Sequential mutations in a 93-residue minibinder against a cupin domain-containing protein

The target was a cupin domain-containing protein from Actinomycetota; the sequence used may be one domain of it.

Target sequence: MGATLYELAPDAPETRMHMHFGAEEMFFVLSGRPLFRNQQGNEELAPGDFVFCPEGRAGLHTFSNPTEEPAQILAISAGSFPDVVAYPEHGYAWVATRDPDPELLARGGDPGIIARFEIPIE

Starting binder sequence: NDRGIKRAISLEVYITEDDDGDENLVVVAVVVDDDDDDKVVKPVKVNAKGKSKDEIFEEAFKLLKKLFGDDEKNKEILEILKLKLKILLALLN

Here is the predicted structure of the unmutated complex.
Amino acid sequence: MGATLYELAPDAPETRMHMHFGAEEMFFVLSGRPLFRNQQGNEELAPGDFVFCPEGRAGLHTFSNPTEEPAQILAISAGSFPDVVAYPEHGYAWVATRDPDPELLARGGDPGIIARFEIPIE
Amino acid sequence: NDRGIKRAISLEVYITEDDDGDENLVVVAVVVDDDDDDKVVKPVKVNAKGKSKDEIFEEAFKLLKKLFGDDEKNKEILEILKLKLKILLALLN
Repeated sequence: MGATLYELAPDAPETRMHMHFGAEEMFFVLSGRPLFRNQQGNEELAPGDFVFCPEGRAGLHTFSNPTEEPAQILAISAGSFPDVVAYPEHGYAWVATRDPDPELLARGGDPGIIARFEIPIE
Repeated sequence: NDRGIKRAISLEVYITEDDDGDENLVVVAVVVDDDDDDKVVKPVKVNAKGKSKDEIFEEAFKLLKKLFGDDEKNKEILEILKLKLKILLALLN
């Protein structure tokens, strides 16, 4: 399980659109009015709003902050490993697993990435 | 790297089993700041055998404090990580 606090600058462009095949995510807006985009379109968010991103293509998402004020988003993630994270607009994916040795996790940056490969650009 | 993200403060927790069959909690803190070139990754491991969630929390957070040190910028980061660690440990099980 993971928890990430994202701080978005004013006028922040879209994050890399992505989906997880081994994890689900929930995003809670703590402050600001970020813009959330998925396959259904754009959704302007406000403090107290949340968005659920299930595993797979149904959870394909990106967010931006096309406002003059910063935004803060709390992401809670849950899933199983290995996970596959795909970036269809950028044409790649990577596979993550859990290494029981935290010293190996520390030396390469991103925890447990065991493969990276190209996928068709969408 | 996503250019609009000024800072991301992440905490991830998971259970592993060591060679003795003991459960261990792995806690990985990751800090990304667009003003710095470096990504900060701080992993800690706590043996969970026979310990309460409160004991595991105190040991894990003590190790995180050691790894980050007492610089002023780390105080805010550590308070954010402390809250996340409590939340994630409550959600485990």

All structures, contacts and effects on binding reported here were computed by structure prediction, and none was measured in a laboratory.

1. Trial 1 combined two mutations in the starting binder, E12D and P43A. Binder E12, in strand 1, packed on target G2 and R98 and formed a salt bridge with R98. Binder P43, in strand 3, packed on target P102 and A106. With E12D and P43A, binding was predicted to improve over the baseline, and both mutations were carried forward. D12 kept the salt bridge with R98 but no longer packed on G2, while A43 still packed on P102 and lost A106. The shorter acid evidently still reached the arginine, but the two changes came together and the gain could not be assigned to either.

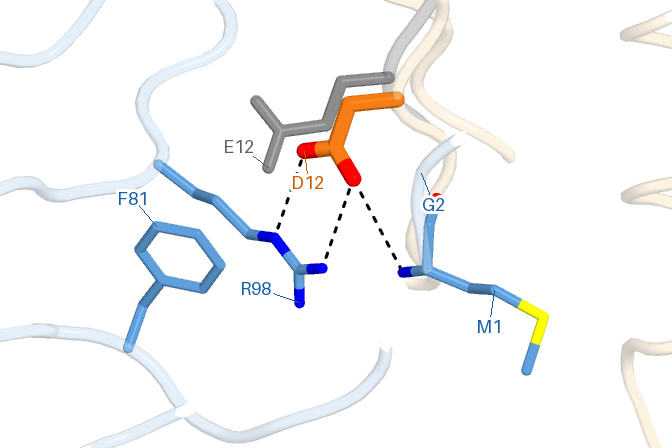
Close-up of E12D, with the old side chain in gray, the new one in orange and target residues M1, G2, F81 and R98 in blue. These views use one predicted model apiece and draw its polar contacts as dashes; the text goes by what most predictions agree on, which may be fewer bonds.

2. Trial 2 combined A8K and V41T. Binder A8, in strand 1, packed on target Y6; binder V41, in strand 3, packed on target L105 and P111. The predicted binding verdict for A8K with V41T in the binder was much worsened, and the baseline was unchanged. K8 packed on both T4 and Y6, and T41 kept L105 but lost P111. A long, charged side chain may have been too large for the space that alanine occupied, although this pair alone did not show which mutation did the harm.

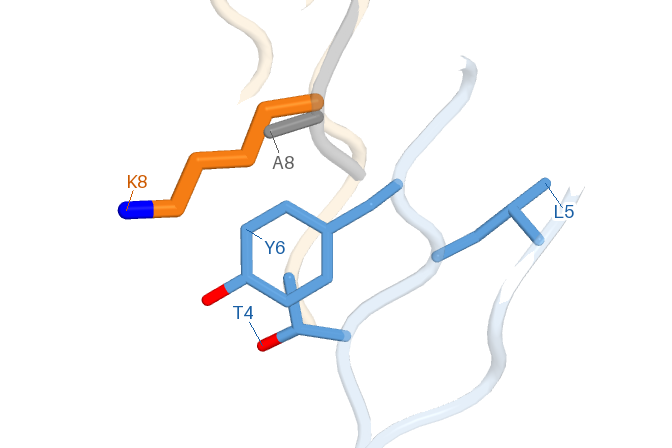
Close-up of A8K, with target residues T4, L5 and Y6.

3. Trial 3 tested N74D. Binder N74, in helix 2, had no steady contact with the target. The predicted affinity for N74D showed a plain decline from the baseline, which was kept. D74 had no steady target contact either, so the interface did not explain the result. The mutation added a negative charge to the helix, but whether that charge mattered remained open.

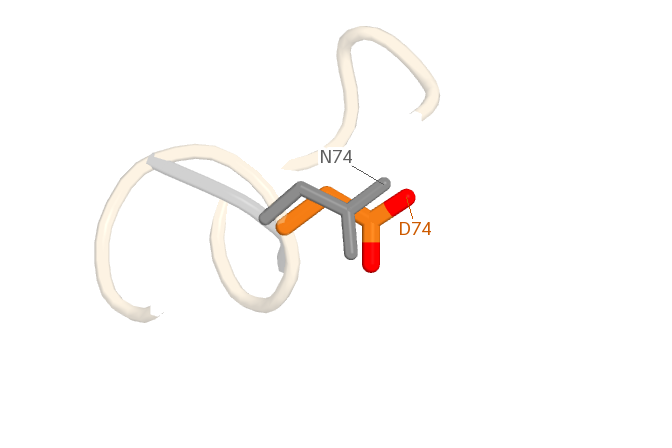
Close-up of N74D, with no target residue close enough to be drawn.

4. Trial 4 tested A8K by itself, with V41 left in place. As before, binder A8 packed on target Y6 through its small methyl side chain. With A8K, binding was predicted to deteriorate greatly versus the baseline, and the mutation was not kept. K8 again packed on T4 and Y6, and the hydrogen bond from the side chain of binder Y14 to the backbone of target D99 disappeared. A8K was therefore enough to cause a large predicted loss without V41T. The added contact with T4 did not compensate, perhaps because the bulkier residue disturbed the fit of the strand.

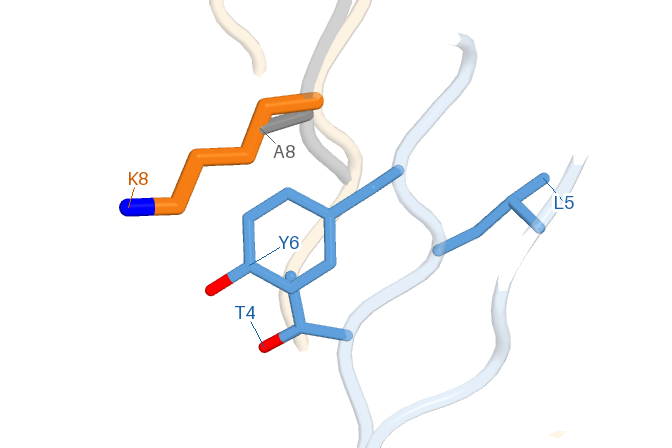
Close-up of A8K as a single mutation, with target residues T4, L5 and Y6.

5. Trial 5 tested F68L. Binder F68, in helix 1, had no steady contact with the target. The predicted binding verdict for F68L in the binder was far worse, and the baseline stood. L68 also made no steady target contact. Elsewhere, D12 gained packing on target G2, and the side chain of Y14 gained a hydrogen bond to the backbone of R98. These gains ran against the outcome, so the contacts did not explain it. Leucine is smaller than phenylalanine and not aromatic, and the loss may have arisen within the binder itself.

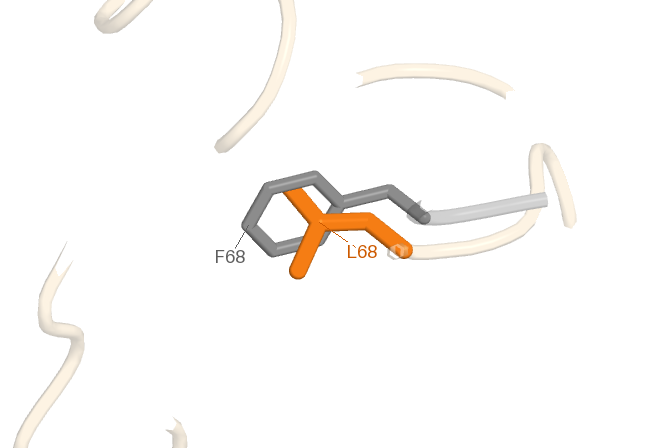
Close-up of F68L, with no target residue close enough to be drawn.

6. Trial 6 combined R7H and K84R. Binder R7, in strand 1, paired with target E7 through backbone hydrogen bonding, and its side chain packed on E7 and formed a salt bridge with it. Binder K84, in helix 2, packed on target A3, T4 and L5. The predicted affinity for R7H with K84R fell far below the baseline, which was retained. The binder could no longer be placed reliably on the target, so no new contacts could be read. Histidine is shorter than arginine and often uncharged, which may have weakened the pairing with E7, but the share of K84R in the loss was not isolated.

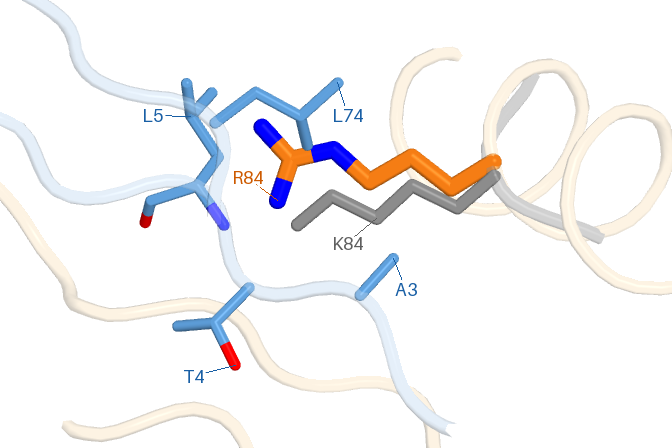
Close-up of K84R, with the variant laid onto the earlier design's pose and target residues A3, T4, L5 and L74 shown.

7. Trial 7 combined I5E and I87K. Binder I5, in the loop before strand 1, packed on target Y6, L8 and T15. Binder I87, in helix 2, had no steady target contact. With I5E and I87K, binding was predicted to deteriorate greatly versus the baseline, and neither mutation was carried forward. The prediction gave no dependable placement for this variant. A negative charge would be expected to suit the surface of Y6 and L8 poorly, but I87K also replaced a hydrophobic residue with a charged one, and the two effects remained entangled.

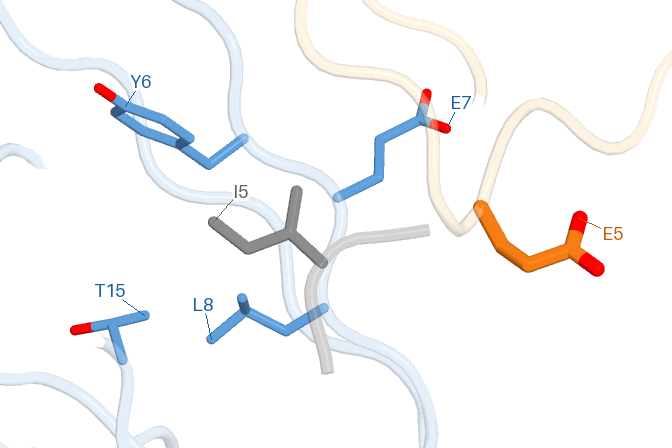
Close-up of I5E, with the variant laid onto the earlier design's pose and target residues Y6, E7, L8 and T15 shown.

8. Trial 8 combined S10M and I87N. Binder S10, in strand 1, packed on target T4 and formed a hydrogen bond to it; binder I87 again had no steady target contact. The predicted binding verdict for S10M with I87N in the binder was much worsened, leaving the baseline as it was. The binder settled in a different pose, in which M10 packed on T4 and Y6 and N87 made only marginal contact with L5. The methionine side chain is larger and cannot replace serine's hydroxyl group, a possible reason for the loss, though I87N may have contributed.

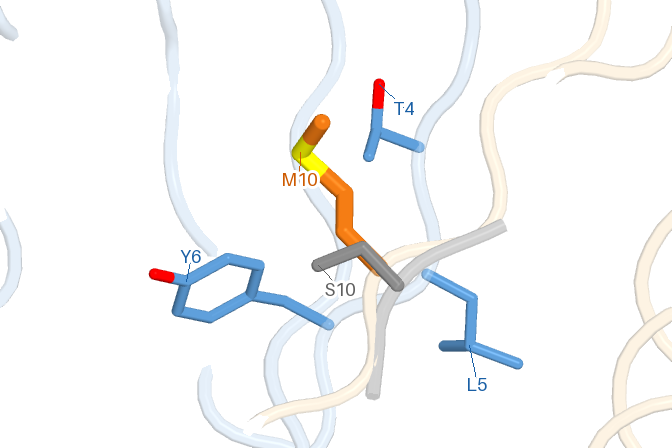
Close-up of S10M, with the old binder laid onto the new pose and target residues T4, L5 and Y6 shown.

9. Trial 9 combined L11R and Y14F, both in strand 1. Binder L11 paired with target A3 through backbone hydrogen bonding. Binder Y14 packed on target R98, and its side chain hydrogen-bonded to the backbone of D99. The predicted affinity for L11R with Y14F showed a large decline from the baseline, which did not change. No trustworthy pose emerged, so the new contacts were unknown. Phenylalanine lacks the hydroxyl group needed for the bond to D99, but L11R introduced a charge at the same time, and the trial did not separate them.

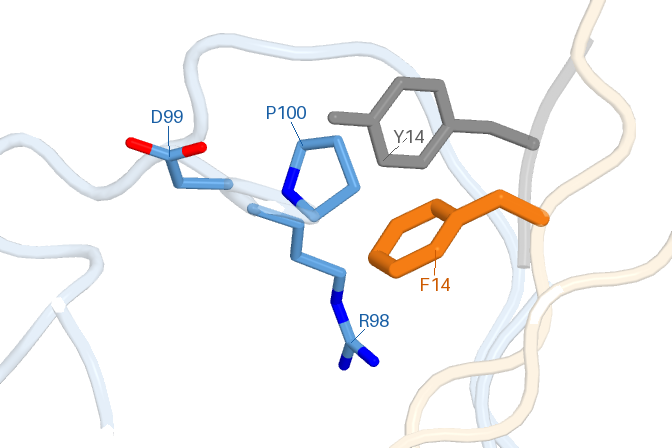
Close-up of Y14F, with target residues R98, D99 and P100.

10. Trial 10 tested A8V, at the position where binder A8 packed on target Y6. With A8V, binding was predicted to deteriorate greatly versus the baseline, and alanine was retained. V8 still packed on Y6, but the hydrogen bond from the Y14 side chain to the backbone of D99 was lost, as it had been with A8K alone. Valine is uncharged, so charge could not be the whole problem at this position. Size was the simpler inference, since both replacements were larger than alanine.

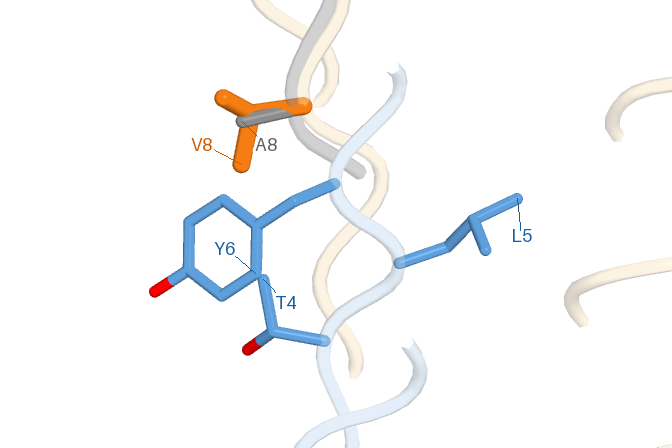
Close-up of A8V, with target residues T4, L5 and Y6.

11. Trial 11 combined I9L and D12M in strand 1. Binder I9 paired with target L5 through backbone hydrogen bonding, and binder D12 formed a salt bridge with target R98. The predicted binding verdict for I9L with D12M in the binder was far worse, and both mutations were dropped. L9 now paired with E7 instead of L5, and M12 packed on T4. Binder I5 lost its packing on T15, and R7 lost both its packing on E7 and its salt bridge there. Methionine has no charge to offer R98, which probably contributed, but the effect of I9L could not be separated.

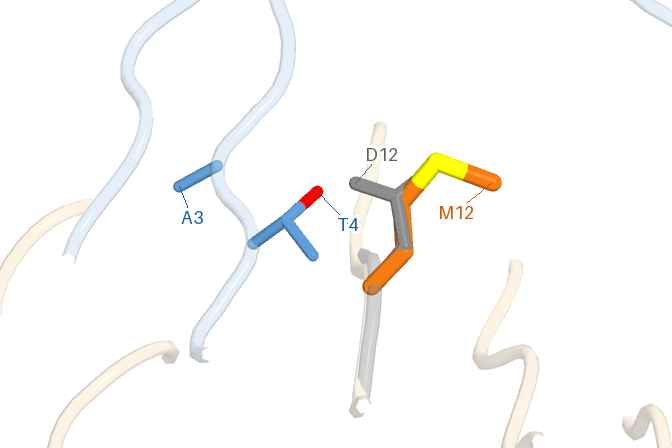
Close-up of D12M, with the old binder laid onto the new pose and target residues A3 and T4 shown.

12. Trial 12 tested K39V. Binder K39, in a loop, formed a salt bridge with target D110, packed on P111 and made a side-chain hydrogen bond to the backbone of G109. The predicted affinity for K39V fell far below the baseline, and lysine was kept. V39 had no steady target contact. Valine is short and uncharged, so it could replace neither the salt bridge nor the hydrogen bond, which plausibly accounts for the loss.

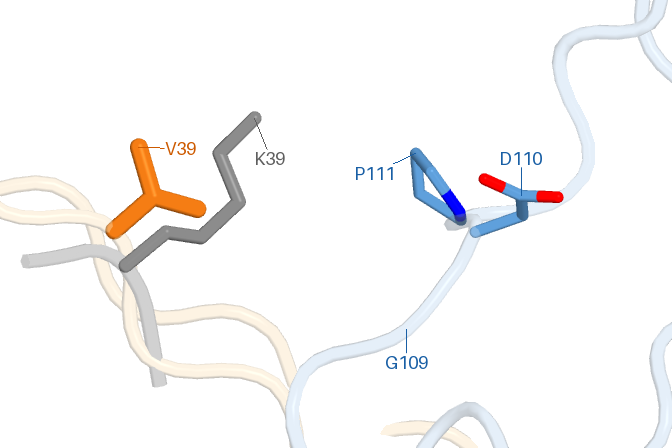
Close-up of K39V, with target residues G109, D110 and P111.

13. Trial 13 tested D12E, returning position 12 to its original residue while A43 stayed in place. Binder D12 formed a salt bridge with target R98. With D12E, binding was predicted to deteriorate versus the baseline, by a plain rather than large margin, and aspartate was retained. E12 kept the salt bridge and regained packing on G2. The extra contact therefore did not bring a better prediction, and the longer side chain may simply have fitted less well. The result also suggested that E12D had contributed to the gain in trial 1.

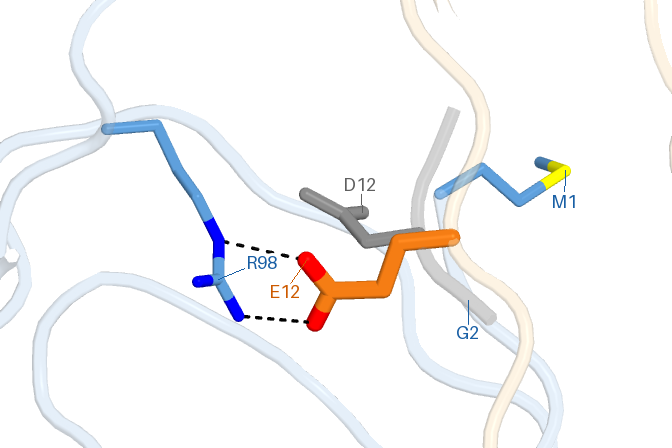
Close-up of D12E, with target residues M1, G2 and R98.

14. Trial 14 tested I9M. Binder I9 paired with target L5 through backbone hydrogen bonding. The predicted binding verdict for I9M in the binder was much worsened, and isoleucine stayed. The variant could not be positioned with confidence, so its contacts were not interpretable. Because the recorded contact of I9 ran through its backbone, the contacts did not show why the side chain mattered so much.

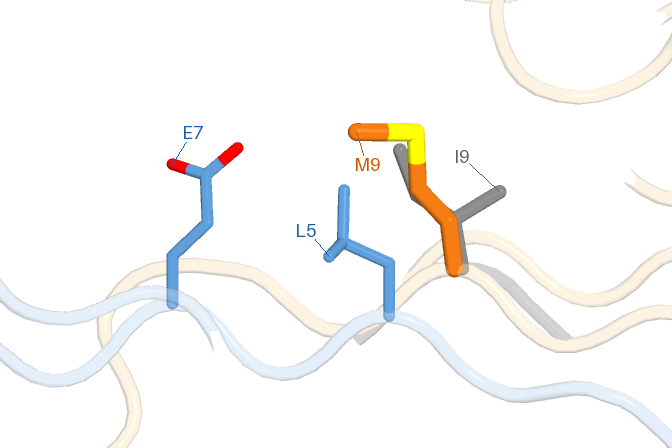
Close-up of I9M, with target residues L5 and E7.

15. Trial 15 tested R7L. Binder R7 paired with target E7 through its backbone, and its side chain packed on E7 and formed a salt bridge with it. The predicted affinity for R7L showed a large decline from the baseline, and arginine was kept. The binder shifted to another pose, in which L7 paired with the backbone of A9 and packed on P13. Leucine cannot balance the negative charge of E7, and losing that attraction may have helped to displace the strand.

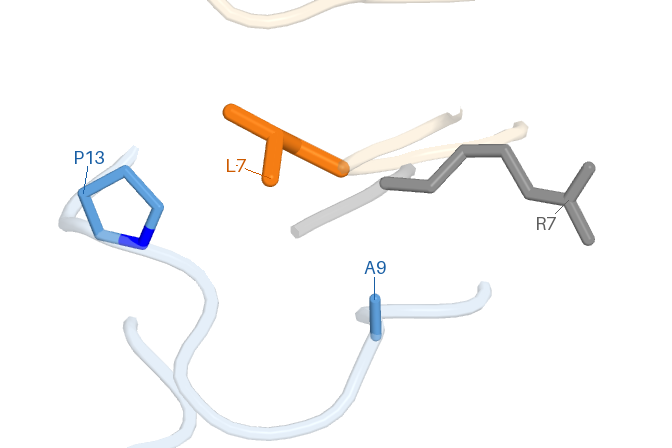
Close-up of R7L, with the old binder laid onto the new pose and target residues A9 and P13 shown.

16. Trial 16 tested K84L. Binder K84, in helix 2, packed on target A3, T4 and L5. With K84L, binding was predicted to improve greatly over the baseline, and the mutation was carried forward. L84 packed on A3 alone, so a larger number of contacts was not the explanation. An uncharged, hydrophobic side chain probably suited the surface around A3 and L5 better than a charged lysine.

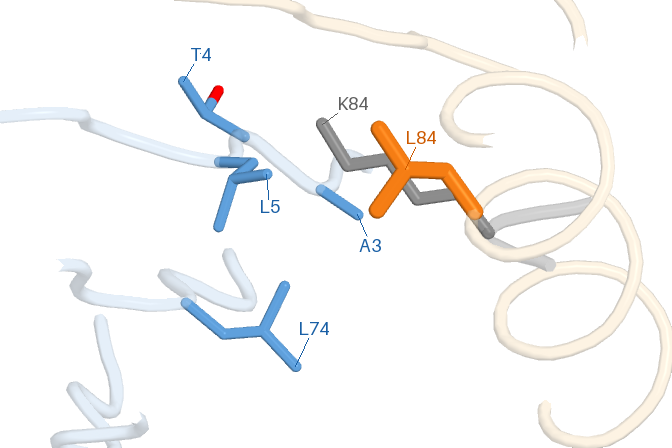
Close-up of K84L, with target residues A3, T4, L5 and L74.

17. Trial 17 tested I5V on the design that now carried L84. Binder I5 packed on target Y6 and T15. The predicted binding verdict for I5V in the binder was steady, with about the same result as the baseline, and isoleucine was kept. V5 packed on L8 instead, and binder D2 lost its packing on R16. Valine is smaller but still hydrophobic, which may be why the exchange was tolerated.

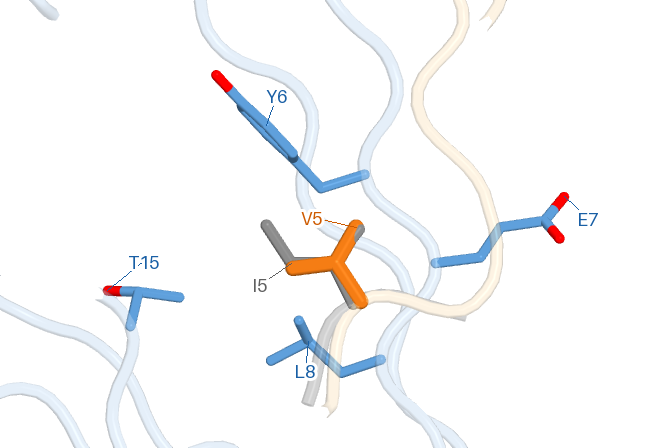
Close-up of I5V, with target residues Y6, E7, L8 and T15.

18. Trial 18 combined I5L and L11F. Binder I5 packed on target Y6 and T15, and binder L11 paired with target A3 through backbone hydrogen bonding. The predicted affinity for I5L with L11F fell far below the baseline, and neither mutation was kept. L5 packed on Y6 only, while F11 preserved the backbone pairing with A3. D2 lost its packing on R16, and S10 lost its hydrogen bond to T4. The D2 loss had also occurred with I5V, at no predicted cost, so it was unlikely to be the main cause. The larger, aromatic F11 may have disturbed its surroundings, but I5L was not tested alone.

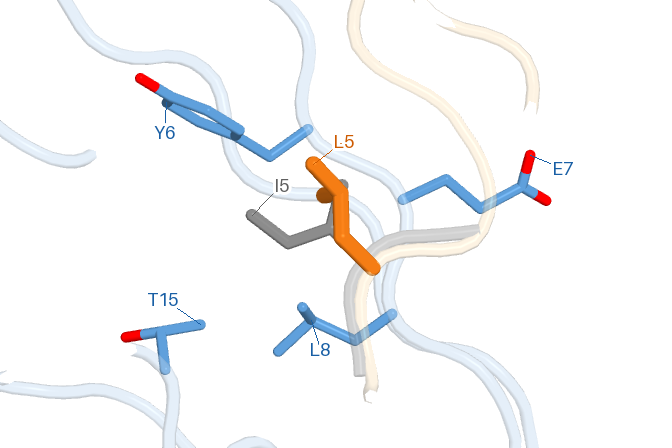
Close-up of I5L, with target residues Y6, E7, L8 and T15.

The best design overall was the one from trial 16, carrying E12D, P43A and K84L. Its binding was predicted to be far better than that of the starting binder.

Final binder sequence: NDRGIKRAISLDVYITEDDDGDENLVVVAVVVDDDDDDKVVKAVKVNAKGKSKDEIFEEAFKLLKKLFGDDEKNKEILEILKLLLKILLALLN

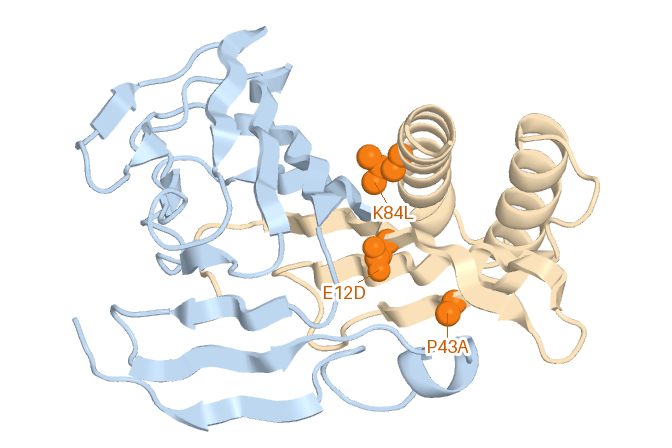
The whole final complex, with the target in pale blue, the binder in pale orange and the side chains that differ from the start as orange spheres.

Taken together, the predictions favored a binder whose first strand pairs with the target's N-terminal strand, from M1 to A9, while helix 2 covers M1, A3 and L5 with hydrophobic side chains. In the binder strand, position 7 favored arginine opposite target E7, and position 8 favored alanine, since both larger residues tested there fared far worse. Position 9 favored isoleucine, for reasons the contacts did not reveal. Position 12 favored a short acid facing R98: glutamate kept the salt bridge yet fared worse. Position 5 accepted isoleucine or valine beside Y6 and L8, while glutamate and leucine failed only in combination with other mutations, so the verdict on each is less certain. The same caution applies to keeping serine at 10, leucine at 11 and tyrosine at 14.

At the edges, lysine at position 39 was favored for target D110 and the backbone of G109. In helix 2, leucine at 84 was strongly favored over lysine, alongside I80, L88 and L91, which were never varied. Alanine at 43 belonged to the best design, but its own contribution was not isolated. The predictions advised against bulk at position 8, against losing the charges that face E7, R98 and D110, and against assuming that residues away from the target are free to change, since F68L and N74D both lowered predicted binding. Added contacts were also a poor guide by themselves: A8K and D12E each gained one and fared worse, whereas K84L lost two and fared far better.